Side-chain swaps in a minibinder against a Coprobacillaceae glutaredoxin domain

The target was a glutaredoxin domain-containing protein from Coprobacillaceae, of which the sequence used may be a single domain. The site comprised helical and loop residues, with acidic side chains lying near tyrosines and threonines. All structures and binding effects described here were computed, and none was measured.

Target sequence: MKKWIVCLLSLLLITGCTQKKVALPKPVTIEFYSVKTCSECIAFKKNAIPYLKKRYKDITIKMYDMDDTKTTDHYNQAINSLKDFDDEYYGLGPFIYVKGYFALLGYETDDEEILAKDIERVTNGKKPTQDFNNRRFTVK

Starting minibinder, 63 residues: MARRRKRLTVAFMLALLEQIARDGPAAFRRAARILRNRDFTEEDRKRVENSPQGEYFRAVRRQ

A model of the two together, with the target as the first chain:
Amino acid sequence: MKKWIVCLLSLLLITGCTQKKVALPKPVTIEFYSVKTCSECIAFKKNAIPYLKKRYKDITIKMYDMDDTKTTDHYNQAINSLKDFDDEYYGLGPFIYVKGYFALLGYETDDEEILAKDIERVTNGKKPTQDFNNRRFTVK
Amino acid sequence: MARRRKRLTVAFMLALLEQIARDGPAAFRRAARILRNRDFTEEDRKRVENSPQGEYFRAVRRQ
């Protein structure tokens, strides 16, 4: 009799403890600008997007195809909001814009862990880390 | 960052042409800086030239 109760409680604990999402203090929109043939873009879509969606309940990821002429106005608005975004970076993908906070240029393996840390920092009113170095551009 | 391939899509080349048509010499100088070290194929160049934006620029130059 008690053995069945322990089994049921263990099942509930396993399901309850393994998939806890982090609540962000504010909803966050990420605008992901992607080139179809770009390997880094494919890797971000495969690895980083699932990681972020699994971790946060208050995140929206909008995908923009850089081969689509409708994308250009959204992109131009994003880069015009940034400090020190040089013309040599124009139109390079992937471009990951955490709307209102910062953008990341390029994607390397495990960048999603740094991205998560910096999202949590900026939504809590802190400066992002220096871990991205010159690949990250803050808003004005 | 500087080691990345610097390819620009046709859509973004067309956006630069539209900016030049709208904003004139400053947008042209910016577009020249952007395009100086970018890769593009002959196919992409033809797509830009044959677009409505490319046709507009050819018509304007004839004036």

In the starting model, binder F12 lay against target M66, T71, T72, Y75, Y90 and G91. Binder L8, L16, R30 and I34 also met Y90, while R30 and R33 formed salt bridges with target D87. Each mutant was compared with the baseline, meaning the best design up to that point. All swaps were in the binder.

K6Q+Q19N+A26P greatly weakened predicted binding. Binder K6 had rested against target L92, Q19 had grazed N76 and Y90, and A26 had made no lasting contact. The mutant could not be placed reliably on the target, so its contacts could not explain the loss.

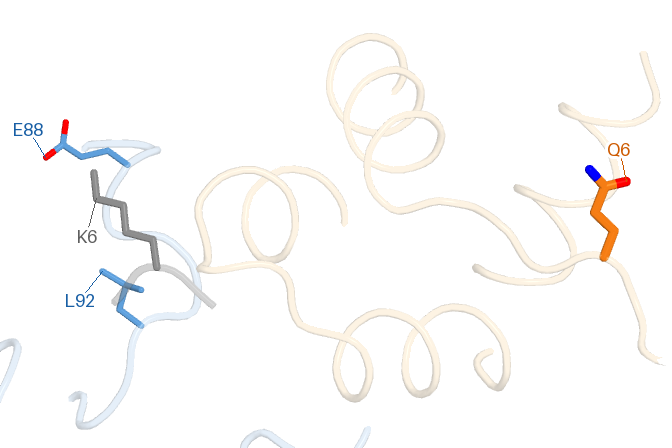
K6Q laid onto the earlier pose near target E88 and L92, with the old side chain gray, the new one orange and target residues blue. The close-ups each come from a single predicted structure, whose polar contacts are dashed; the description keeps to bonds found in a majority of the models.

R33D+I34V made the modelled binder far less sticky, and no dependable pose emerged. Binder R33 had paired with target D87, and I34 had touched D87 and Y90. Aspartate would put like charge near D87 and valine would have less reach, either of which might have contributed.

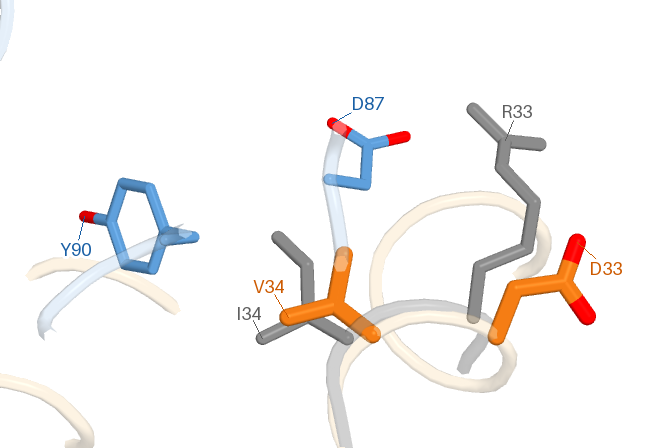
R33D+I34V laid onto the earlier pose near target D87 and Y90.

A11Q+F12Y against the baseline gave a large predicted advantage to the baseline. Binder A11 had sat against target D67 and T69, beside the enclosed ring of F12. The mutant's placement was uncertain, but a longer side chain at 11 or an added hydroxyl at 12 may have been hard to accommodate.

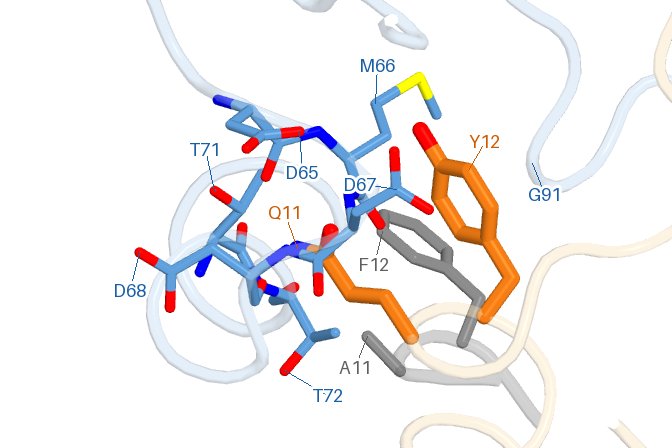
A11Q+F12Y laid onto the earlier pose near target M66, D67, T71, T72 and G91.

For predicted binding, Q19D+I34Y was strongly detrimental, and the model settled on no trustworthy arrangement. Tyrosine may have been too bulky for the space binder I34 occupied against target D87 and Y90. Aspartate at 19 also brought negative charge toward an acidic surface, and the two effects could not be separated.

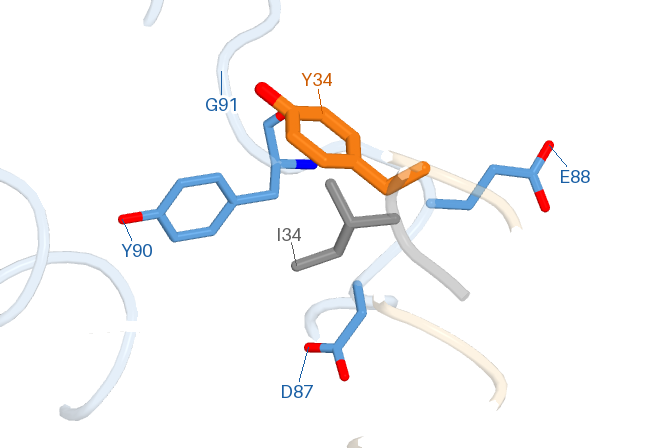
I34Y with target D87, E88, Y90 and G91.

R4A+A15I sharply reduced computed binding and left the binder's position unresolved. Binder R4 had made no stable contact, whereas A15 had lain against target T72. Crowding by the branched isoleucine was a plausible cause, though it was not tested alone.

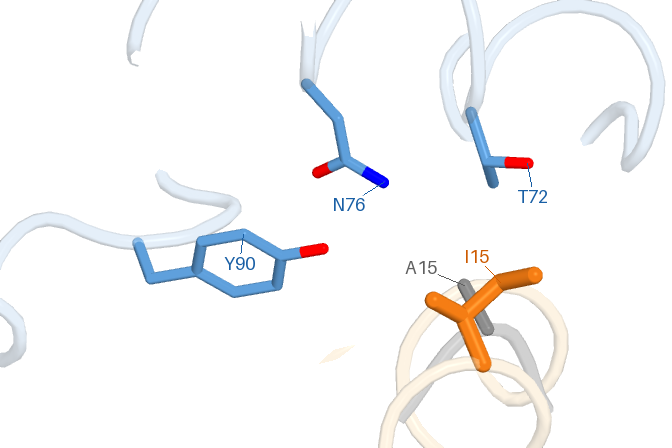
A15I with target T72, N76 and Y90.

K6G+A11L+R33P left the binder much less sticky in the prediction, with no credible pose. The swaps removed the binder side chain touching target L92, enlarged the one facing D67 and T69, and took away a salt bridge to D87. Glycine and proline could also have destabilized their helices.

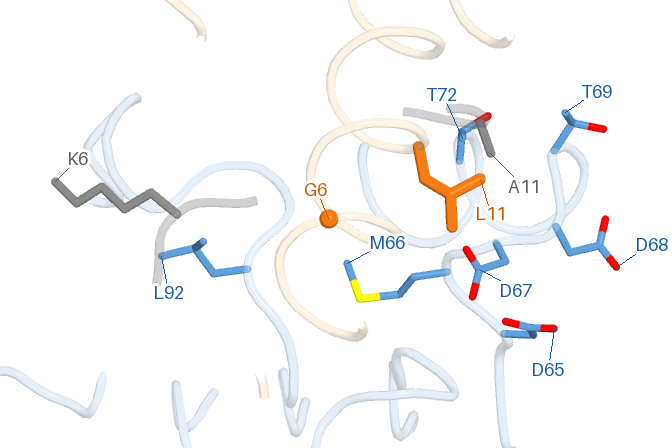
K6G+A11L laid onto the earlier pose near target D67, T69 and L92.

K6Q+T9P came out ahead of the baseline in predicted binding. Binder Q6 kept the contact with target L92. P9 still touched M66 but lost threonine's hydrogen bond to the M66 backbone and its contact with D67, and binder R30 lost touch with Y90. These changes did not explain the gain, although proline may have stiffened its loop. Both swaps were carried forward.

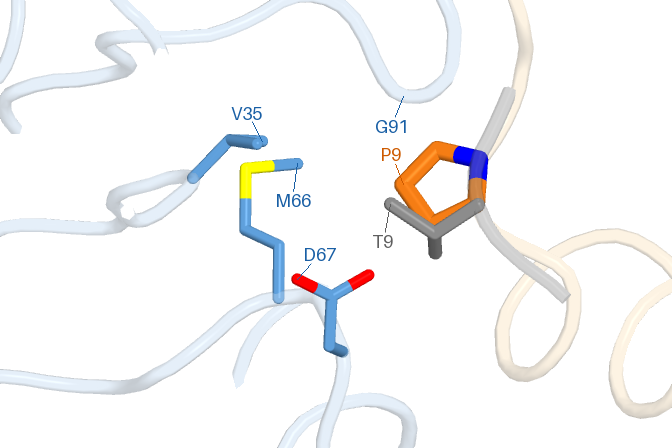
T9P with target V35, M66, D67 and G91.

As far as modelled binding went, A15D+A27G was about neutral. Binder D15 stayed against target T72 and added a hydrogen bond to N76, but it also came close to the like charge of D73, which may have offset that bond. Position 27 had no persistent target contact in either form. The baseline was retained.

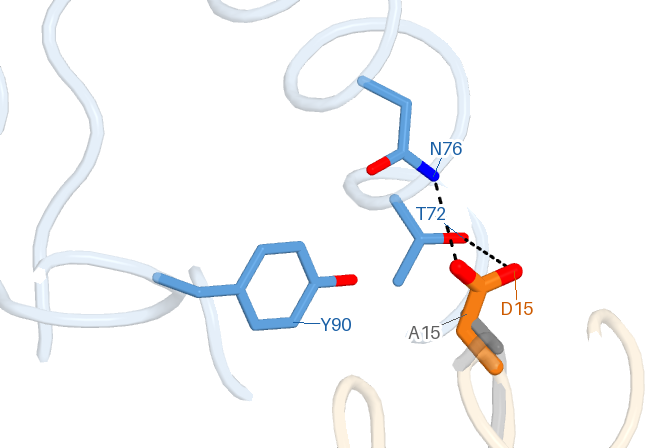
A15D with target T72, N76 and Y90.

F12L+R33G+R38I weakened predicted binding by a wide margin. Binder L12 still reached target T72, Y75 and Y90, but no longer M66, T71 or G91, suggesting that leucine underfilled the space. G33 lost the salt bridge to D87, and I38 lost arginine's hydrogen bonds to the backbone of D87, E88 and Y90. Binder P9 gained contact with D67, which was evidently little compensation.

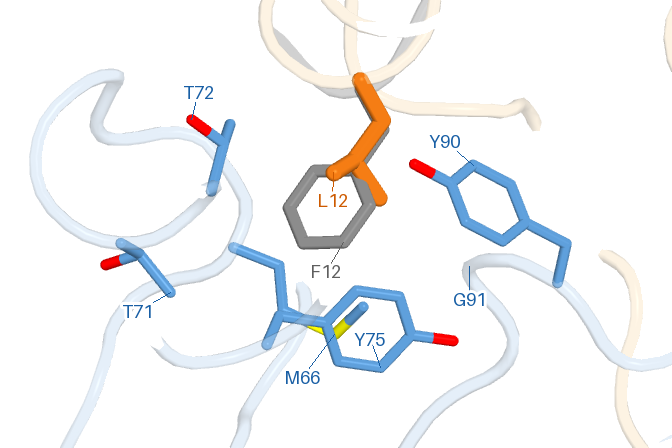
F12L with target M66, T71, T72, Y75, Y90 and G91.

L8M+R30E rendered the modelled binder less sticky. Binder M8 kept target Y90 but lost G91, and E30 gave up both the contact and the salt bridge with D87, as expected of an acid replacing a base. Binder A11 gained contacts with D67 and D68. Either swap could have caused the decline.

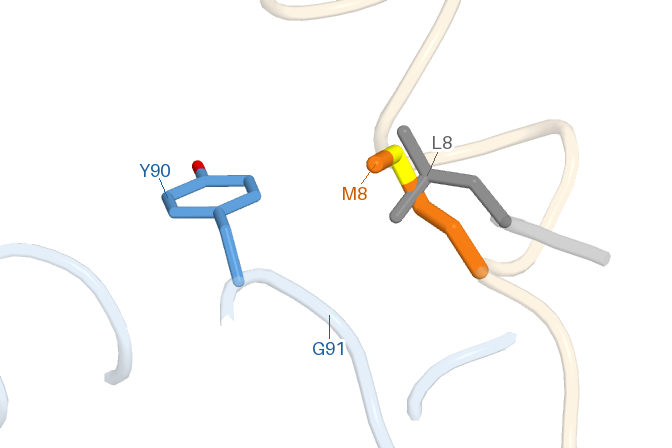
L8M with target Y90 and G91.

A15D+A32V+R62A held the advantage over the baseline in computed binding. Binder D15 again touched target T72 and hydrogen-bonded to N76 near D73, and R30 regained Y90. Positions 32 and 62 had no sustained target contact before or after. Since A15D had brought no gain alongside A27G, the other swaps may have helped indirectly, but none was isolated. All three entered the baseline.

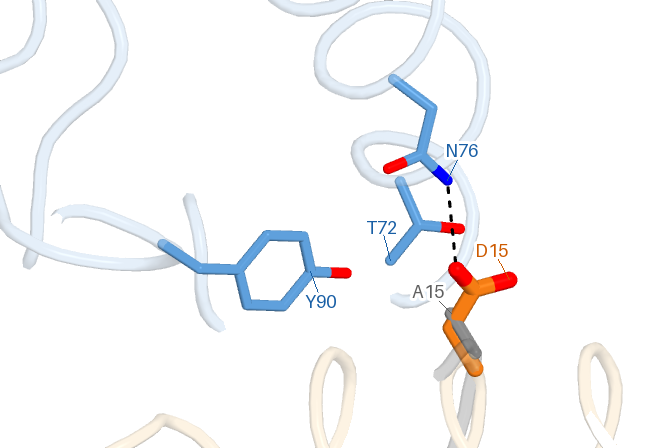
A15D with target T72, N76 and Y90.

For predicted binding, A26P+R29E was essentially neutral and was not adopted. Neither position in this binder helix engaged the target steadily, before or after, which probably explained the tolerance. It also cast suspicion on Q19N in the first mutant, whose other swaps had now both been tolerated, albeit in different backgrounds.

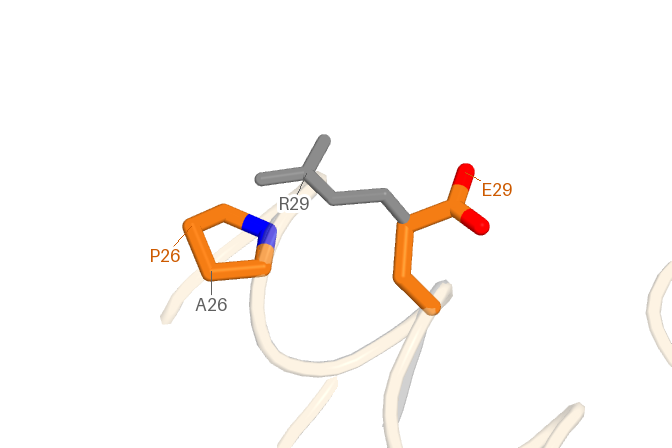
A26P+R29E, with no target residue close enough to be drawn.

F12R+L16H severely weakened computed binding. The pose shifted, and binder R12 merely brushed target D67. H16 kept Y90, reached T72, and hydrogen-bonded to T72 and the M66 backbone. Binder R5 picked up E40, G106 and a salt bridge to E108, but L8 lost Y90, P9 lost M66 and A11 lost T69. The new polar contacts apparently could not replace the aromatic packing of F12.

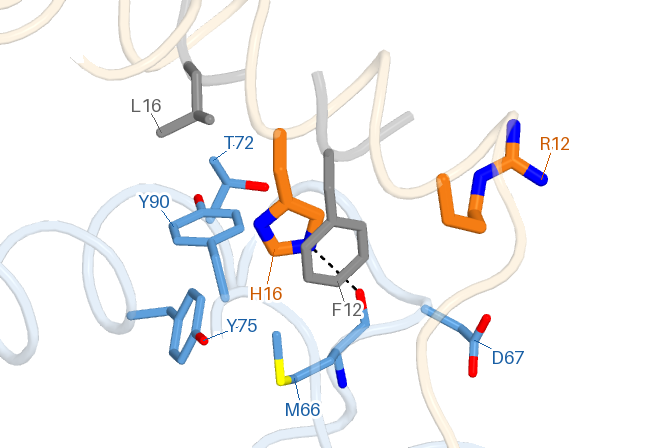
F12R+L16H with target M66, D67, T72, Y75 and Y90, the old binder laid onto the new pose.

R4L+R5Q left the binder about as sticky as before in the prediction. Neither arginine had held a regular target contact. Binder L4 now lay against target L92 and L105, and Q5 skimmed L92, but this added hydrophobic contact brought no clear benefit. The baseline stood.

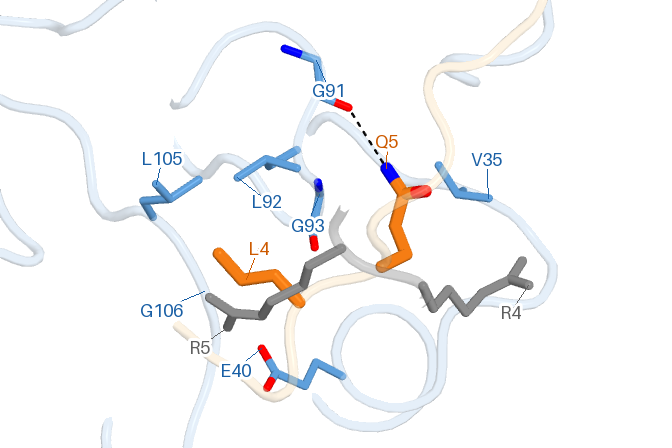
R4L+R5Q with target L92, L105 and neighboring residues, the old binder laid onto the new pose.

P9T+D15A against the baseline was a near tie in predicted binding, and the baseline was kept. Binder T9 recovered the hydrogen bond to the target M66 backbone and the contact with D67. A15 kept T72 while shedding both the bond to N76 and the proximity to D73, and R30 lost Y90. Unless the two reversions cancelled, the earlier gains depended little on P9 or D15.

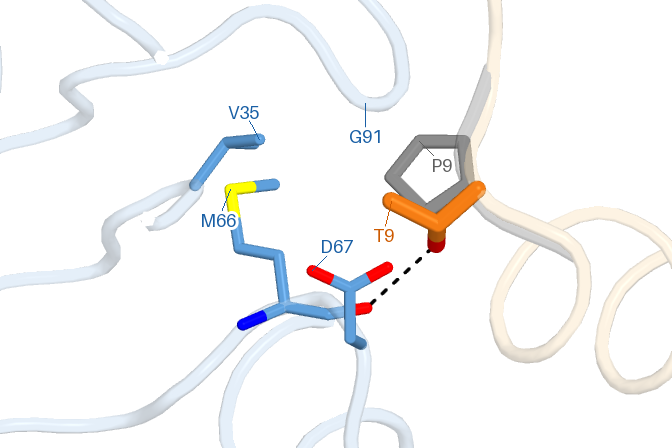
P9T with target V35, M66, D67 and G91.

In terms of modelled binding, R5K+D15H+R30K was highly detrimental. Binder position 5 stayed free of lasting contact, and H15 kept target T72 and the hydrogen bond to N76. K30, however, only grazed D87, losing the salt bridge and the contact with Y90. This suggested that positive charge alone could not replace arginine's reach and flat guanidinium group, although the bulk of histidine may also have mattered.

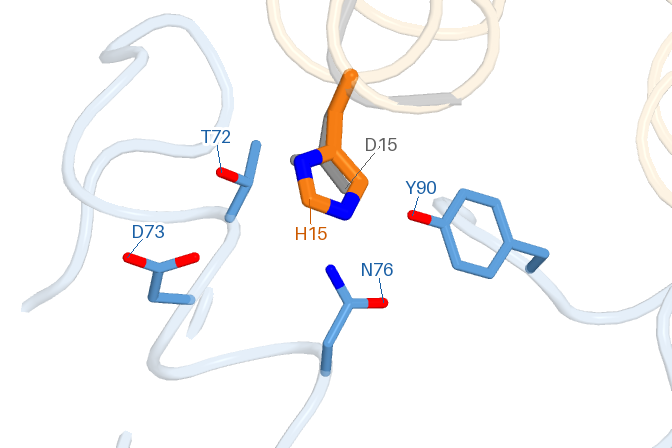
D15H with target T72, D73, N76 and Y90.

The best design overall carried K6Q+T9P+A15D+A32V+R62A. It had a confidently modelled interface and was predicted to bind far better than the starting design.

Final sequence: MARRRQRLPVAFMLDLLEQIARDGPAAFRRAVRILRNRDFTEEDRKRVENSPQGEYFRAVRAQ

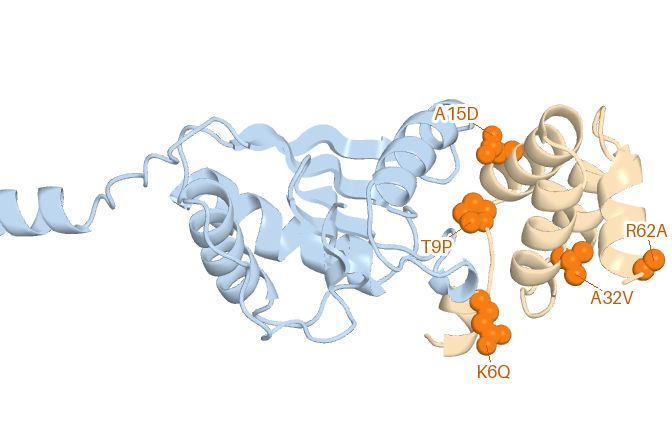
The whole final complex, with the target pale blue, the binder pale orange and side chains that differ from the start as orange spheres.

Because every mutant combined swaps, preferences at single positions remained inferences. The predictions favored phenylalanine at binder position 12, filling the space among target M66, T71, T72, Y75, Y90 and G91, with hydrophobic L8, L16 and I34 around Y90. They also favored binder arginines at 30 and 33 to pair with target D87, and at 38 to hydrogen-bond to the backbone of D87, E88 and Y90. Small side chains suited the surface near target D67, T69 and T72: alanine at binder 11, and alanine or aspartate at 15. Threonine and proline both served at 9, against target M66.

On this evidence, the changes to avoid were replacing F12, putting bulk at 11 or 15, resizing I34, and exchanging the arginines at 30, 33 and 38, including for acids or, at 30, even lysine. Shortening Q19 was also suspect. Extra contacts at the edge of the site did not by themselves improve predicted binding.